Substitutions in a minibinder against a Tindallia histidine kinase-like ATPase domain

The target was a histidine kinase-like ATPase domain-containing protein from Tindallia, of which the sequence used may represent a single domain. Its site was a helical surface of aromatic, aliphatic and charged side chains, faced by the first and second helices of a 79-residue minibinder.

Target sequence: MKEFRVEFYSDFCEVDKHSILVTDFVVDHNGNLSSEERFNINFALRELMNNAVEHGNLSDPQKKIICTATSEEECITLIVQDEGDGFDLFQKNFDDTKRDDLENRRRGIWLLEKLGFDVVVEKNKVIAQYKREGKK

Starting binder sequence: DDDLLDEIREVIEVVLFEIEQPLRRYEEFFKKHGDTEEVKERFGYMIEDVSQYFIAAFILIFDILANDPDFMRRFRRFQ

Structure prediction before any mutation:
Amino acid sequence: MKEFRVEFYSDFCEVDKHSILVTDFVVDHNGNLSSEERFNINFALRELMNNAVEHGNLSDPQKKIICTATSEEECITLIVQDEGDGFDLFQKNFDDTKRDDLENRRRGIWLLEKLGFDVVVEKNKVIAQYKREGKK
Amino acid sequence: DDDLLDEIREVIEVVLFEIEQPLRRYEEFFKKHGDTEEVKERFGYMIEDVSQYFIAAFILIFDILANDPDFMRRFRRFQ
């Protein structure tokens, strides 16, 4: 098991830099990733990190984001944590403002799941696991 | 098959909604910083994010079609 961790302030420019760094780590330590799998990993990192900036930390430049990528033999785990209060994907509150925010997050997670991620939300932490198809 | 077309429609609708996010982030960045070199670089990242959503849509639509090889034959039958 190999692990890579970055910590950065909530700024979309920081997402641009750190998503590349984490993607490079995953690619370097998973030598059999296809071009599609590489795209899926980078796409997930950008989606999760951008959501953490905008919806988790509410674009507060003094709040941080922690991203951890773990490479195991059969799966890659991406963890993105913000300093916000968290969110509940199954909230039944239909306030128009909250509904729009929840639907944006649900759509992003829906896309990740369709691309092959199992996504779990634990308050201010989002865990996305990508199962490799028996490749090293 | 109407179910297959509904799956494809759902992917397209989700992607079209998701594209609003990078566009909004860029608009907010431009309002804050004006016409600067940082804004020009940020425009490039906005285009990249939009492009990635379209690529994701392509991957998902192709996967839908590939997982139902008989659908291509059924689809042509209804033309």
């Amino acid at each position: 098991m190999k692990e890579f961790r970055v910590e950065f302030y909530s700024d979309f420019c920081e997402v641009d830099k750190h998503s590349i760094l984490v993607t490079d780590f995953v690619v370097d330590h998973n030598g059999n990733l296809s071009s599609e799998e590489r795209f899926n990993i980078n796409f997930a990192l950008r989606e999760l990190m951008n959501n953490a900036v905008e919806h988790g930390n509410l674009s507060d430049p003094q709040k941080k984001i922690i991203c951890t990528a773990t490479s195991e033999e059969e799966c890659i785990t991406l963890i993105v944590q913000d300093e916000g209060d968290g969110f509940d994907l199954f909230q039944k509150n239909f306030d128009d403002t909250k509904r729009d925010d929840l639907e944006n997050r649900r759509r992003g997670i829906w896309l990740l799941e369709k691309l092959g991620f199992d996504v779990v939300v634990e308050k201010n932490k989002v865990i996305a696991q990508y199962k490799r198809e028996g490749k090293k | 098959d109407d179910d297959l077309l509904d799956e494809i429609r759902e992917v397209i609708e989700v992607v079209l909604f998701e594209i609003e996010q990078p566009l909004r982030r860029y608009e907010e960045f431009f309002k804050k910083h004006g016409d600067t070199e940082e804004v020009k670089e940020r425009f490039g990242y906005m285009i990249e994010d939009v492009s990635q959503y379209f690529i994701a849509a392509f991957i998902l639509i192709f996967d839908i079609l590939a997982n139902d090889p008989d659908f291509m034959r059924r689809f042509r039958r209804f033309q």

All structures and outcomes were computed rather than measured, and real binding may differ. Each variant was made from, and compared with, the best design so far, termed the incumbent.

A56N altered a second-helix alanine that rested against target Phe39 and Phe43. With this substitution, the binder was predicted to grip the target more loosely than the starting design, which was kept. Asn56 touched target Leu115 instead, and binder Ile59 lost its contacts with target Glu36, Phe39 and Leu115. A larger, polar side chain probably fitted this hydrophobic patch poorly.

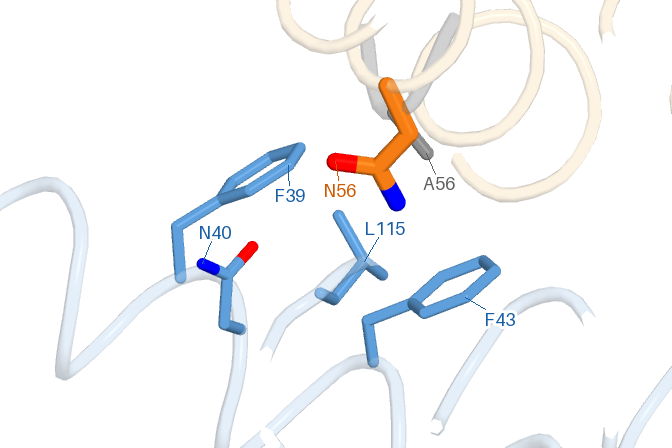
A56N, with the old side chain in gray, the new one in orange, and target Phe39, Asn40, Phe43 and Leu115 in blue. The close-ups each come from a single predicted structure, whose polar contacts are dashed; a bond that most other predictions lack is treated as absent in the text.

E13R reversed the charge of a first-helix glutamate that had no consistent partner on the target. The predicted effect on binding was negligible. Arg13 found no partner either, suggesting that the position lay outside the interface.

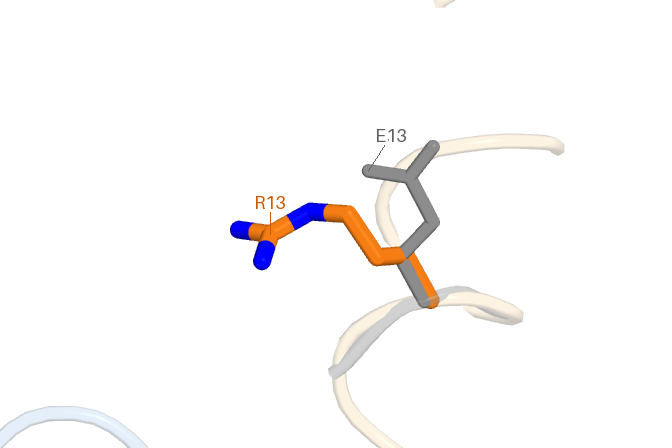
E13R, with no target residue near enough to be drawn.

E18Q neutralized a first-helix glutamate that formed a salt bridge with target Arg107, touched target Leu111 and lay close to target Glu47. The prediction was an improvement, and the variant became the incumbent. Gln18 hydrogen-bonded to target Glu47 and the backbone of target Asn104, while binder Phe17 gained contact with target Glu103 and Asn104. Relief of the repulsion between the glutamates may have outweighed the lost salt bridge.

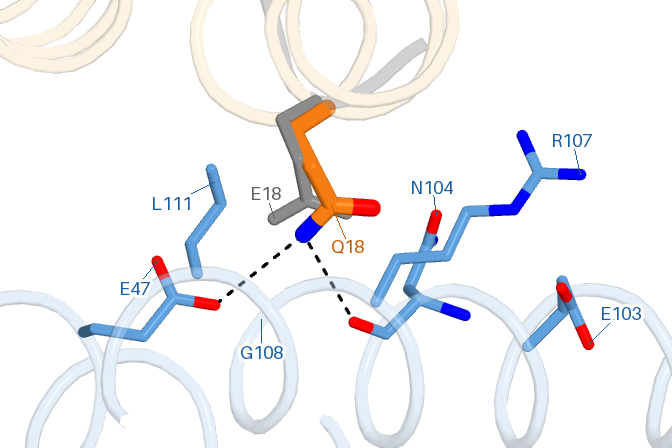
E18Q with target Glu47, Asn104, Arg107 and Leu111.

R42G removed a second-helix side chain that contacted target Phe12 and Cys13, hydrogen-bonded to the former's backbone and paired with target Asp16. The resulting binder was expected to bind as before, and the substitution was not kept. Gly42 made no lasting contact, but binder Tyr45, Glu48 and Asp49 gained contacts with target Cys13, Arg46 and Asn50, respectively, perhaps in compensation.

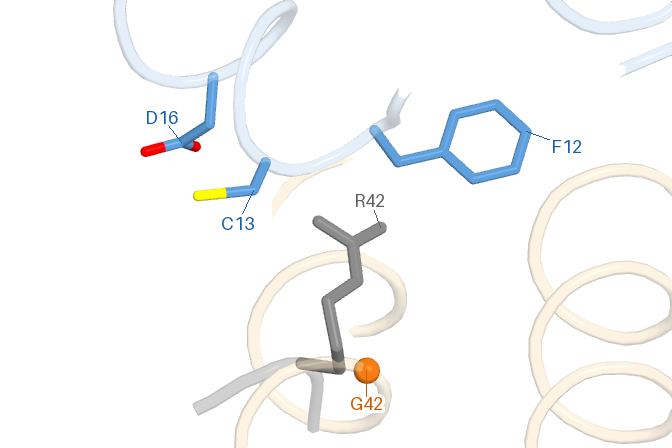
R42G with target Phe12, Cys13 and Asp16.

A56Q placed a glutamine where the binder's alanine met target Phe39 and Phe43. This variant was computed to bind far less strongly than the incumbent. Gln56 retained both rings, reached target Leu115 and hydrogen-bonded to target Asn40, but the binder's first helix lost contacts with target Glu103 and Asn104. The added bulk probably disturbed the seating of the helices.

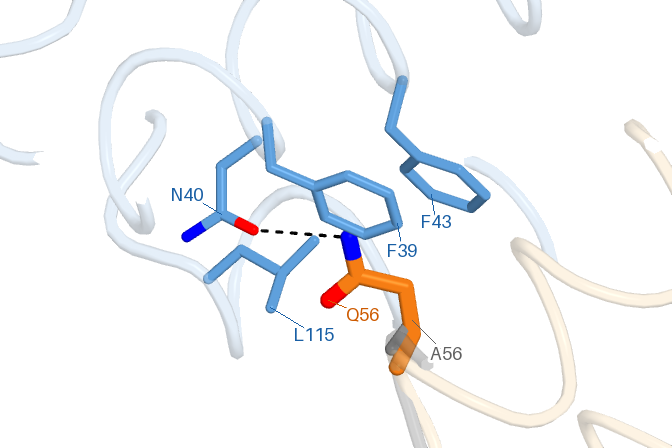
A56Q with target Phe39, Asn40, Phe43 and Leu115.

L60P replaced a second-helix leucine lying against target Lys114 and Leu115. Once it was made, the modelled grip was looser than the incumbent's. Pro60 retained only Lys114, and binder Arg25 and Arg42 lost some contact with the target. Both reduced hydrophobic coverage and proline's tendency to distort helices could have contributed.

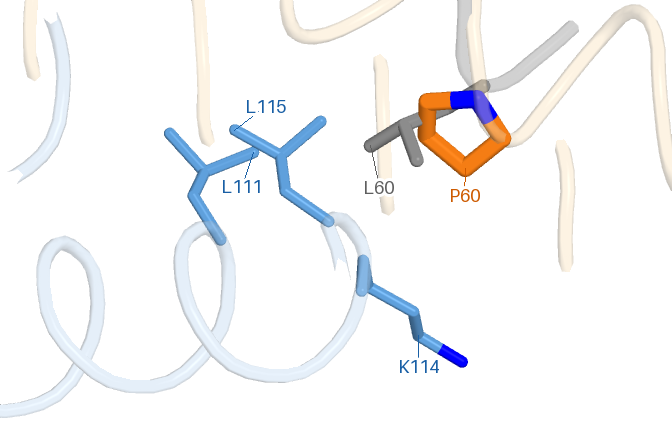
L60P with target Leu111, Lys114 and Leu115.

R25Y exchanged a first-helix arginine that touched target Phe12 and Asn50 and formed a salt bridge with target Glu54. The predicted effect was unfavorable. Tyr25 kept only Phe12, binder Gln18 switched a hydrogen bond from target Glu47 to Arg107, and binder Phe17 parted from target Glu103 and Asn104. A rigid ring may have been unable to lie along target Glu54 as a flexible chain could.

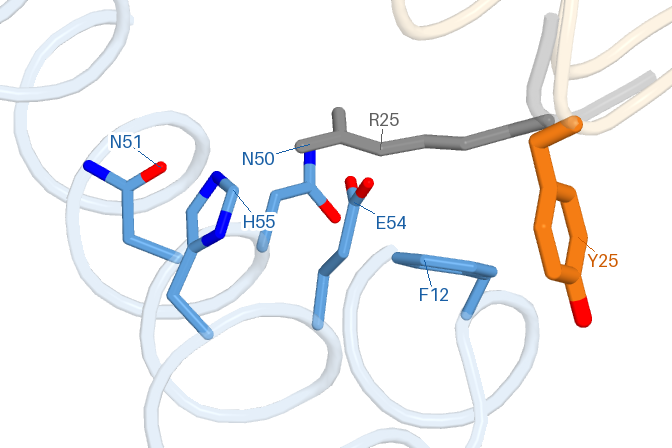
R25Y with target Phe12, Asn50, Glu54 and His55.

R42E reversed the charge of the binder arginine that engaged target Phe12, Cys13 and Asp16. The computed result was a probable wash. Glu42 only grazed Phe12, while contacts elsewhere were both gained and lost. Together with the glycine variant, this suggested that the arginine's salt bridge was dispensable.

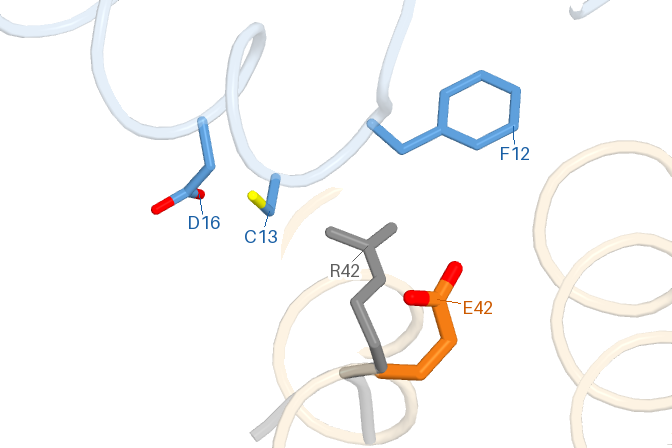
R42E with target Phe12, Cys13 and Asp16.

N67D introduced a negative charge at a second-helix asparagine without persistent target contacts. The binder carrying it was predicted to bind much as before. Asp67 likewise stayed free of the target, which probably explained the indifference.

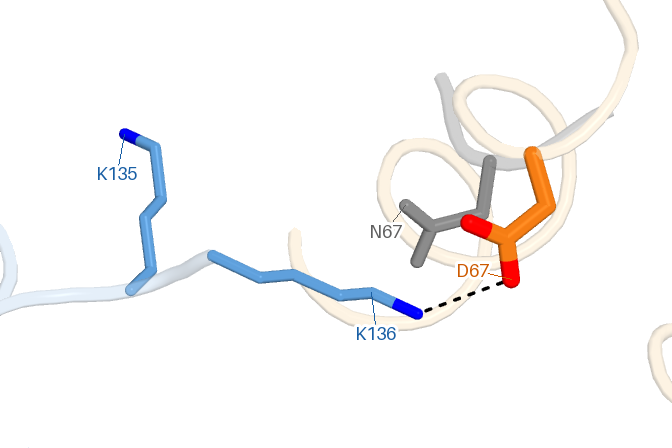
N67D with target Lys135 and Lys136.

Y45H replaced a second-helix tyrosine that leaned against target Asp16. The variant was predicted to bind more strongly than the incumbent and succeeded it, carrying E18Q/Y45H forward. His45 touched target Phe12 and hydrogen-bonded to its backbone and to target Asp16 and Arg46. Binder Glu48 and Asp49 gained contacts with target Arg46 and Asn50, respectively, although binder Arg42 lost its salt bridge. The smaller ring, able to donate and accept hydrogen bonds, apparently suited this polar patch.

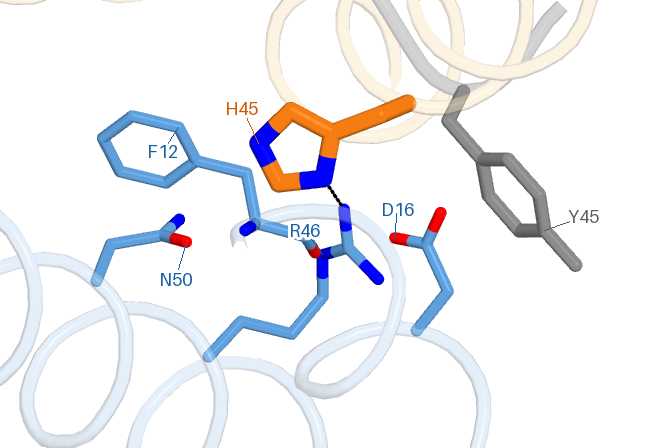
Y45H with target Phe12, Asp16, Arg46 and Asn50.

Q52G removed a second-helix side chain that lay across target Phe39 and Phe43 and hydrogen-bonded to target Asn42. Without it, the binder was expected to grip about as tightly as the incumbent, which was retained. Gly52 only brushed the rings, implying that the glutamine's contacts brought little net benefit.

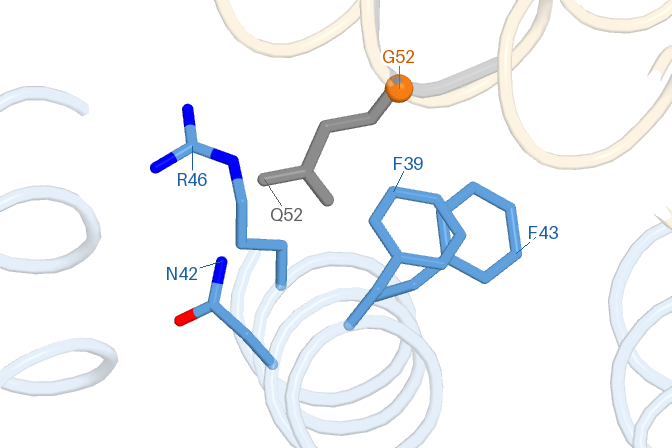
Q52G with target Phe39, Asn42, Phe43 and Arg46.

E41R reversed the charge of a second-helix glutamate in marginal contact with target Cys13. Essentially no effect on binding was predicted. Arg41 was just as peripheral, so its charge probably mattered little.

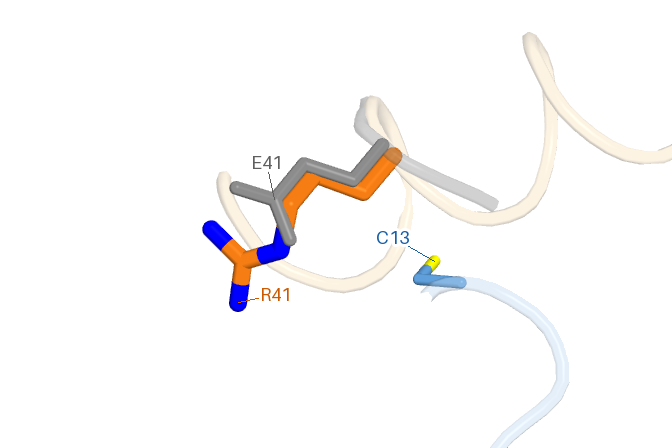
E41R with target Cys13.

Q18S shortened the binder glutamine, which in this incumbent touched target Asn104 and Arg107 and hydrogen-bonded to the former's backbone. The prediction indicated neither gain nor loss. Ser18 made only glancing contact with target Arg107 and Leu111, and binder Phe17 and Gln21 lost interactions with target Asn104. This supported the inference that E18Q had helped mainly by removing a negative charge.

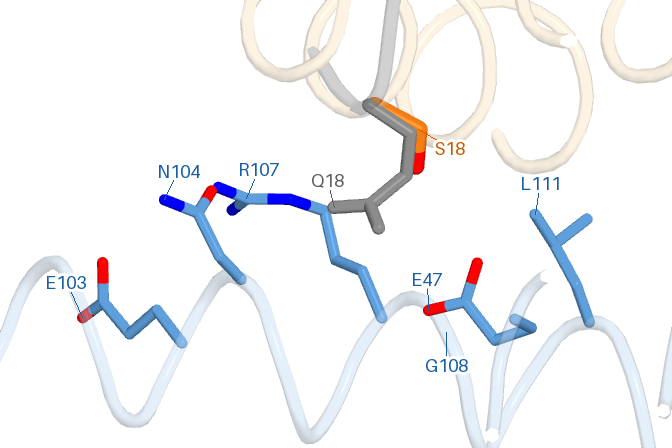
Q18S with target Glu47, Asn104, Arg107 and Leu111.

A56W put tryptophan in place of the binder alanine adjoining target Phe39 and Phe43. The resulting binder was modelled as binding far more loosely. Trp56 reached target Trp110, Leu111 and Leu115 as well as both phenylalanines, but binder Leu60 lost target Leu115, and the backbone of binder His45 lost its hydrogen bond to target Arg46. Since polar and hydrophobic replacements alike fared poorly, size was the likely constraint.

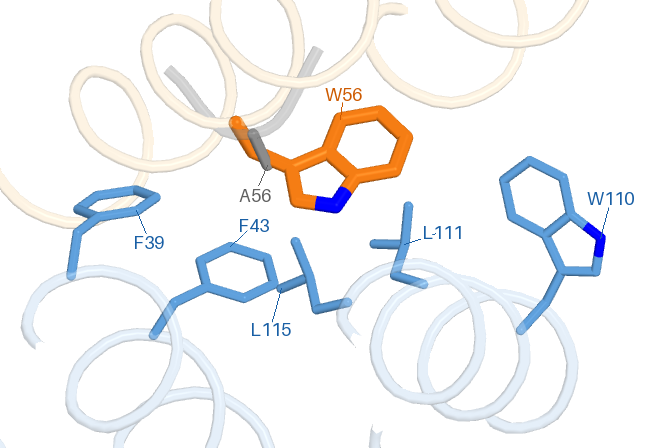
A56W with target Phe39, Phe43, Trp110, Leu111 and Leu115.

Q18K introduced a positive charge where the binder glutamine met target Asn104 and Arg107. This variant was computed to bind about as strongly as the incumbent and was not kept. Lys18 formed a salt bridge with target Glu47, hydrogen-bonded to target Asn104 and touched target Gly108. The nearby positive charge of target Arg107 may have offset these gains.

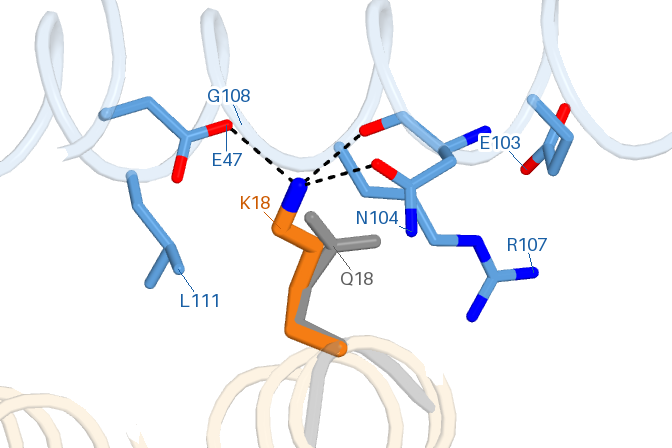
Q18K with target Glu47, Asn104, Arg107 and Gly108.

R24K altered a first-helix arginine that formed a salt bridge with target Glu54. With lysine there, the predicted grip was about as tight as the incumbent's. Lys24 held no stable target contact, so the bridge appeared expendable, possibly because binder Arg25 also paired with that glutamate.

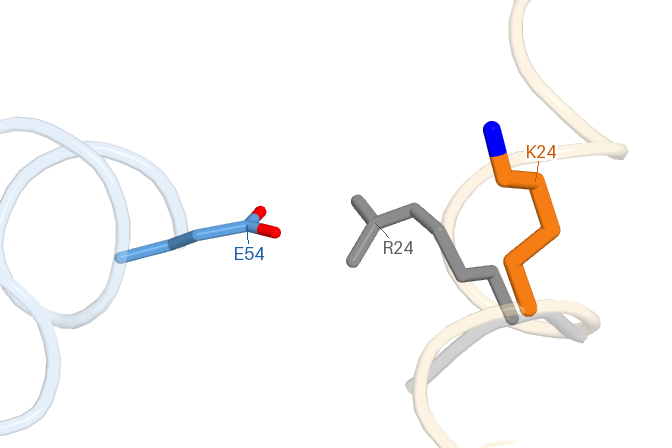
R24K with target Glu54.

Q52W substituted tryptophan for the binder glutamine that contacted target Phe39, Asn42 and Phe43. The predicted effect was strongly unfavorable. Trp52 touched the same residues and also target Arg46, which lost its hydrogen bonds to binder His45 and its contact with binder Glu48. As glycine had been tolerated, the likely cause was intrusion of the large ring into this polar network.

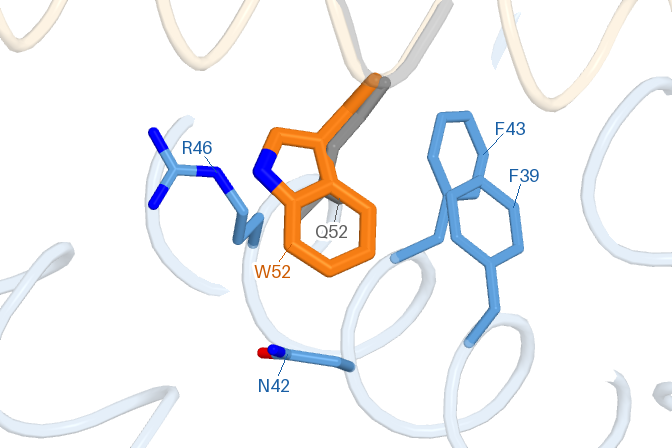
Q52W with target Phe39, Asn42, Phe43 and Arg46.

R25M replaced the binder arginine that touched target Phe12 and paired with target Glu54. The prediction showed little difference, and the incumbent stood. Met25 kept contact with both residues without a salt bridge. Flexible reach thus seemed more important than charge, although the tyrosine variant had been made from an earlier incumbent.

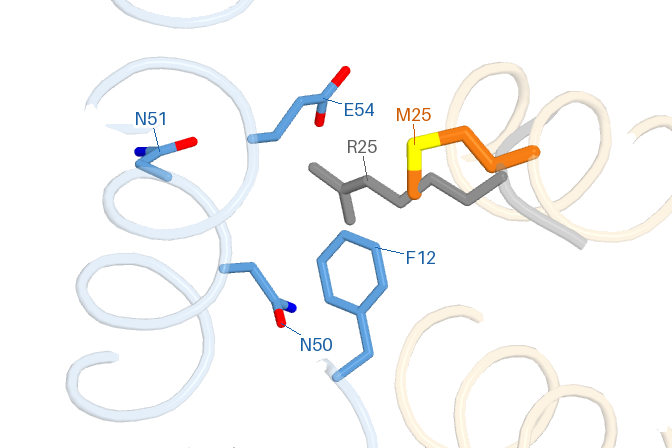
R25M with target Phe12, Asn50, Asn51 and Glu54.

The best design overall was E18Q/Y45H, which was predicted to bind better than the starting design and had a confidently modelled interface.

Final binder sequence: DDDLLDEIREVIEVVLFQIEQPLRRYEEFFKKHGDTEEVKERFGHMIEDVSQYFIAAFILIFDILANDPDFMRRFRRFQ

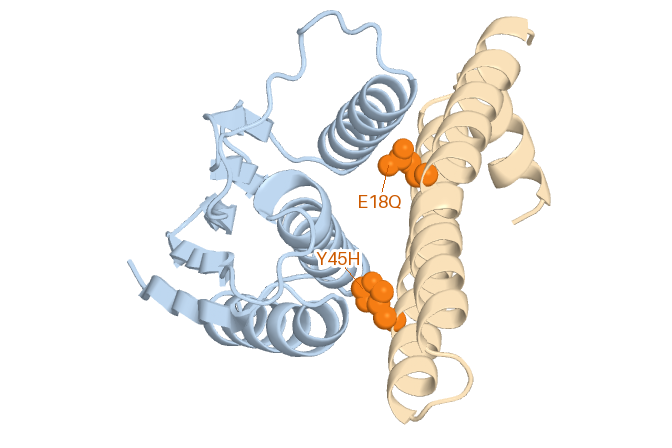
The final complex, with the target in pale blue, the binder in pale orange and the E18Q/Y45H side chains as orange spheres.

Taken together, the predictions favored close hydrophobic contact between the binder's second helix and target Phe39, Phe43, Leu111 and Leu115, with a small alanine at binder position 56 and leucine rather than proline at 60. Binder Tyr53, Ile55 and Ile59 completed this face, Val11, Val14 and Phe17 covered the region around target Arg107 and Trp110, and binder Asp49 paired with target Arg46, although none of these was varied.

At the binder's polar contacts, the predictions favored histidine at 45 to hydrogen-bond with target Asp16 and Arg46, a non-acidic residue at 18 near target Glu47, and a long, flexible side chain at 25 rather than tyrosine. Binder positions 13, 24, 41, 42 and 67 tolerated the substitutions tried. The feature most clearly to be avoided was added bulk at binder positions 52 and 56, where larger residues could touch more of the target yet weakened predicted binding.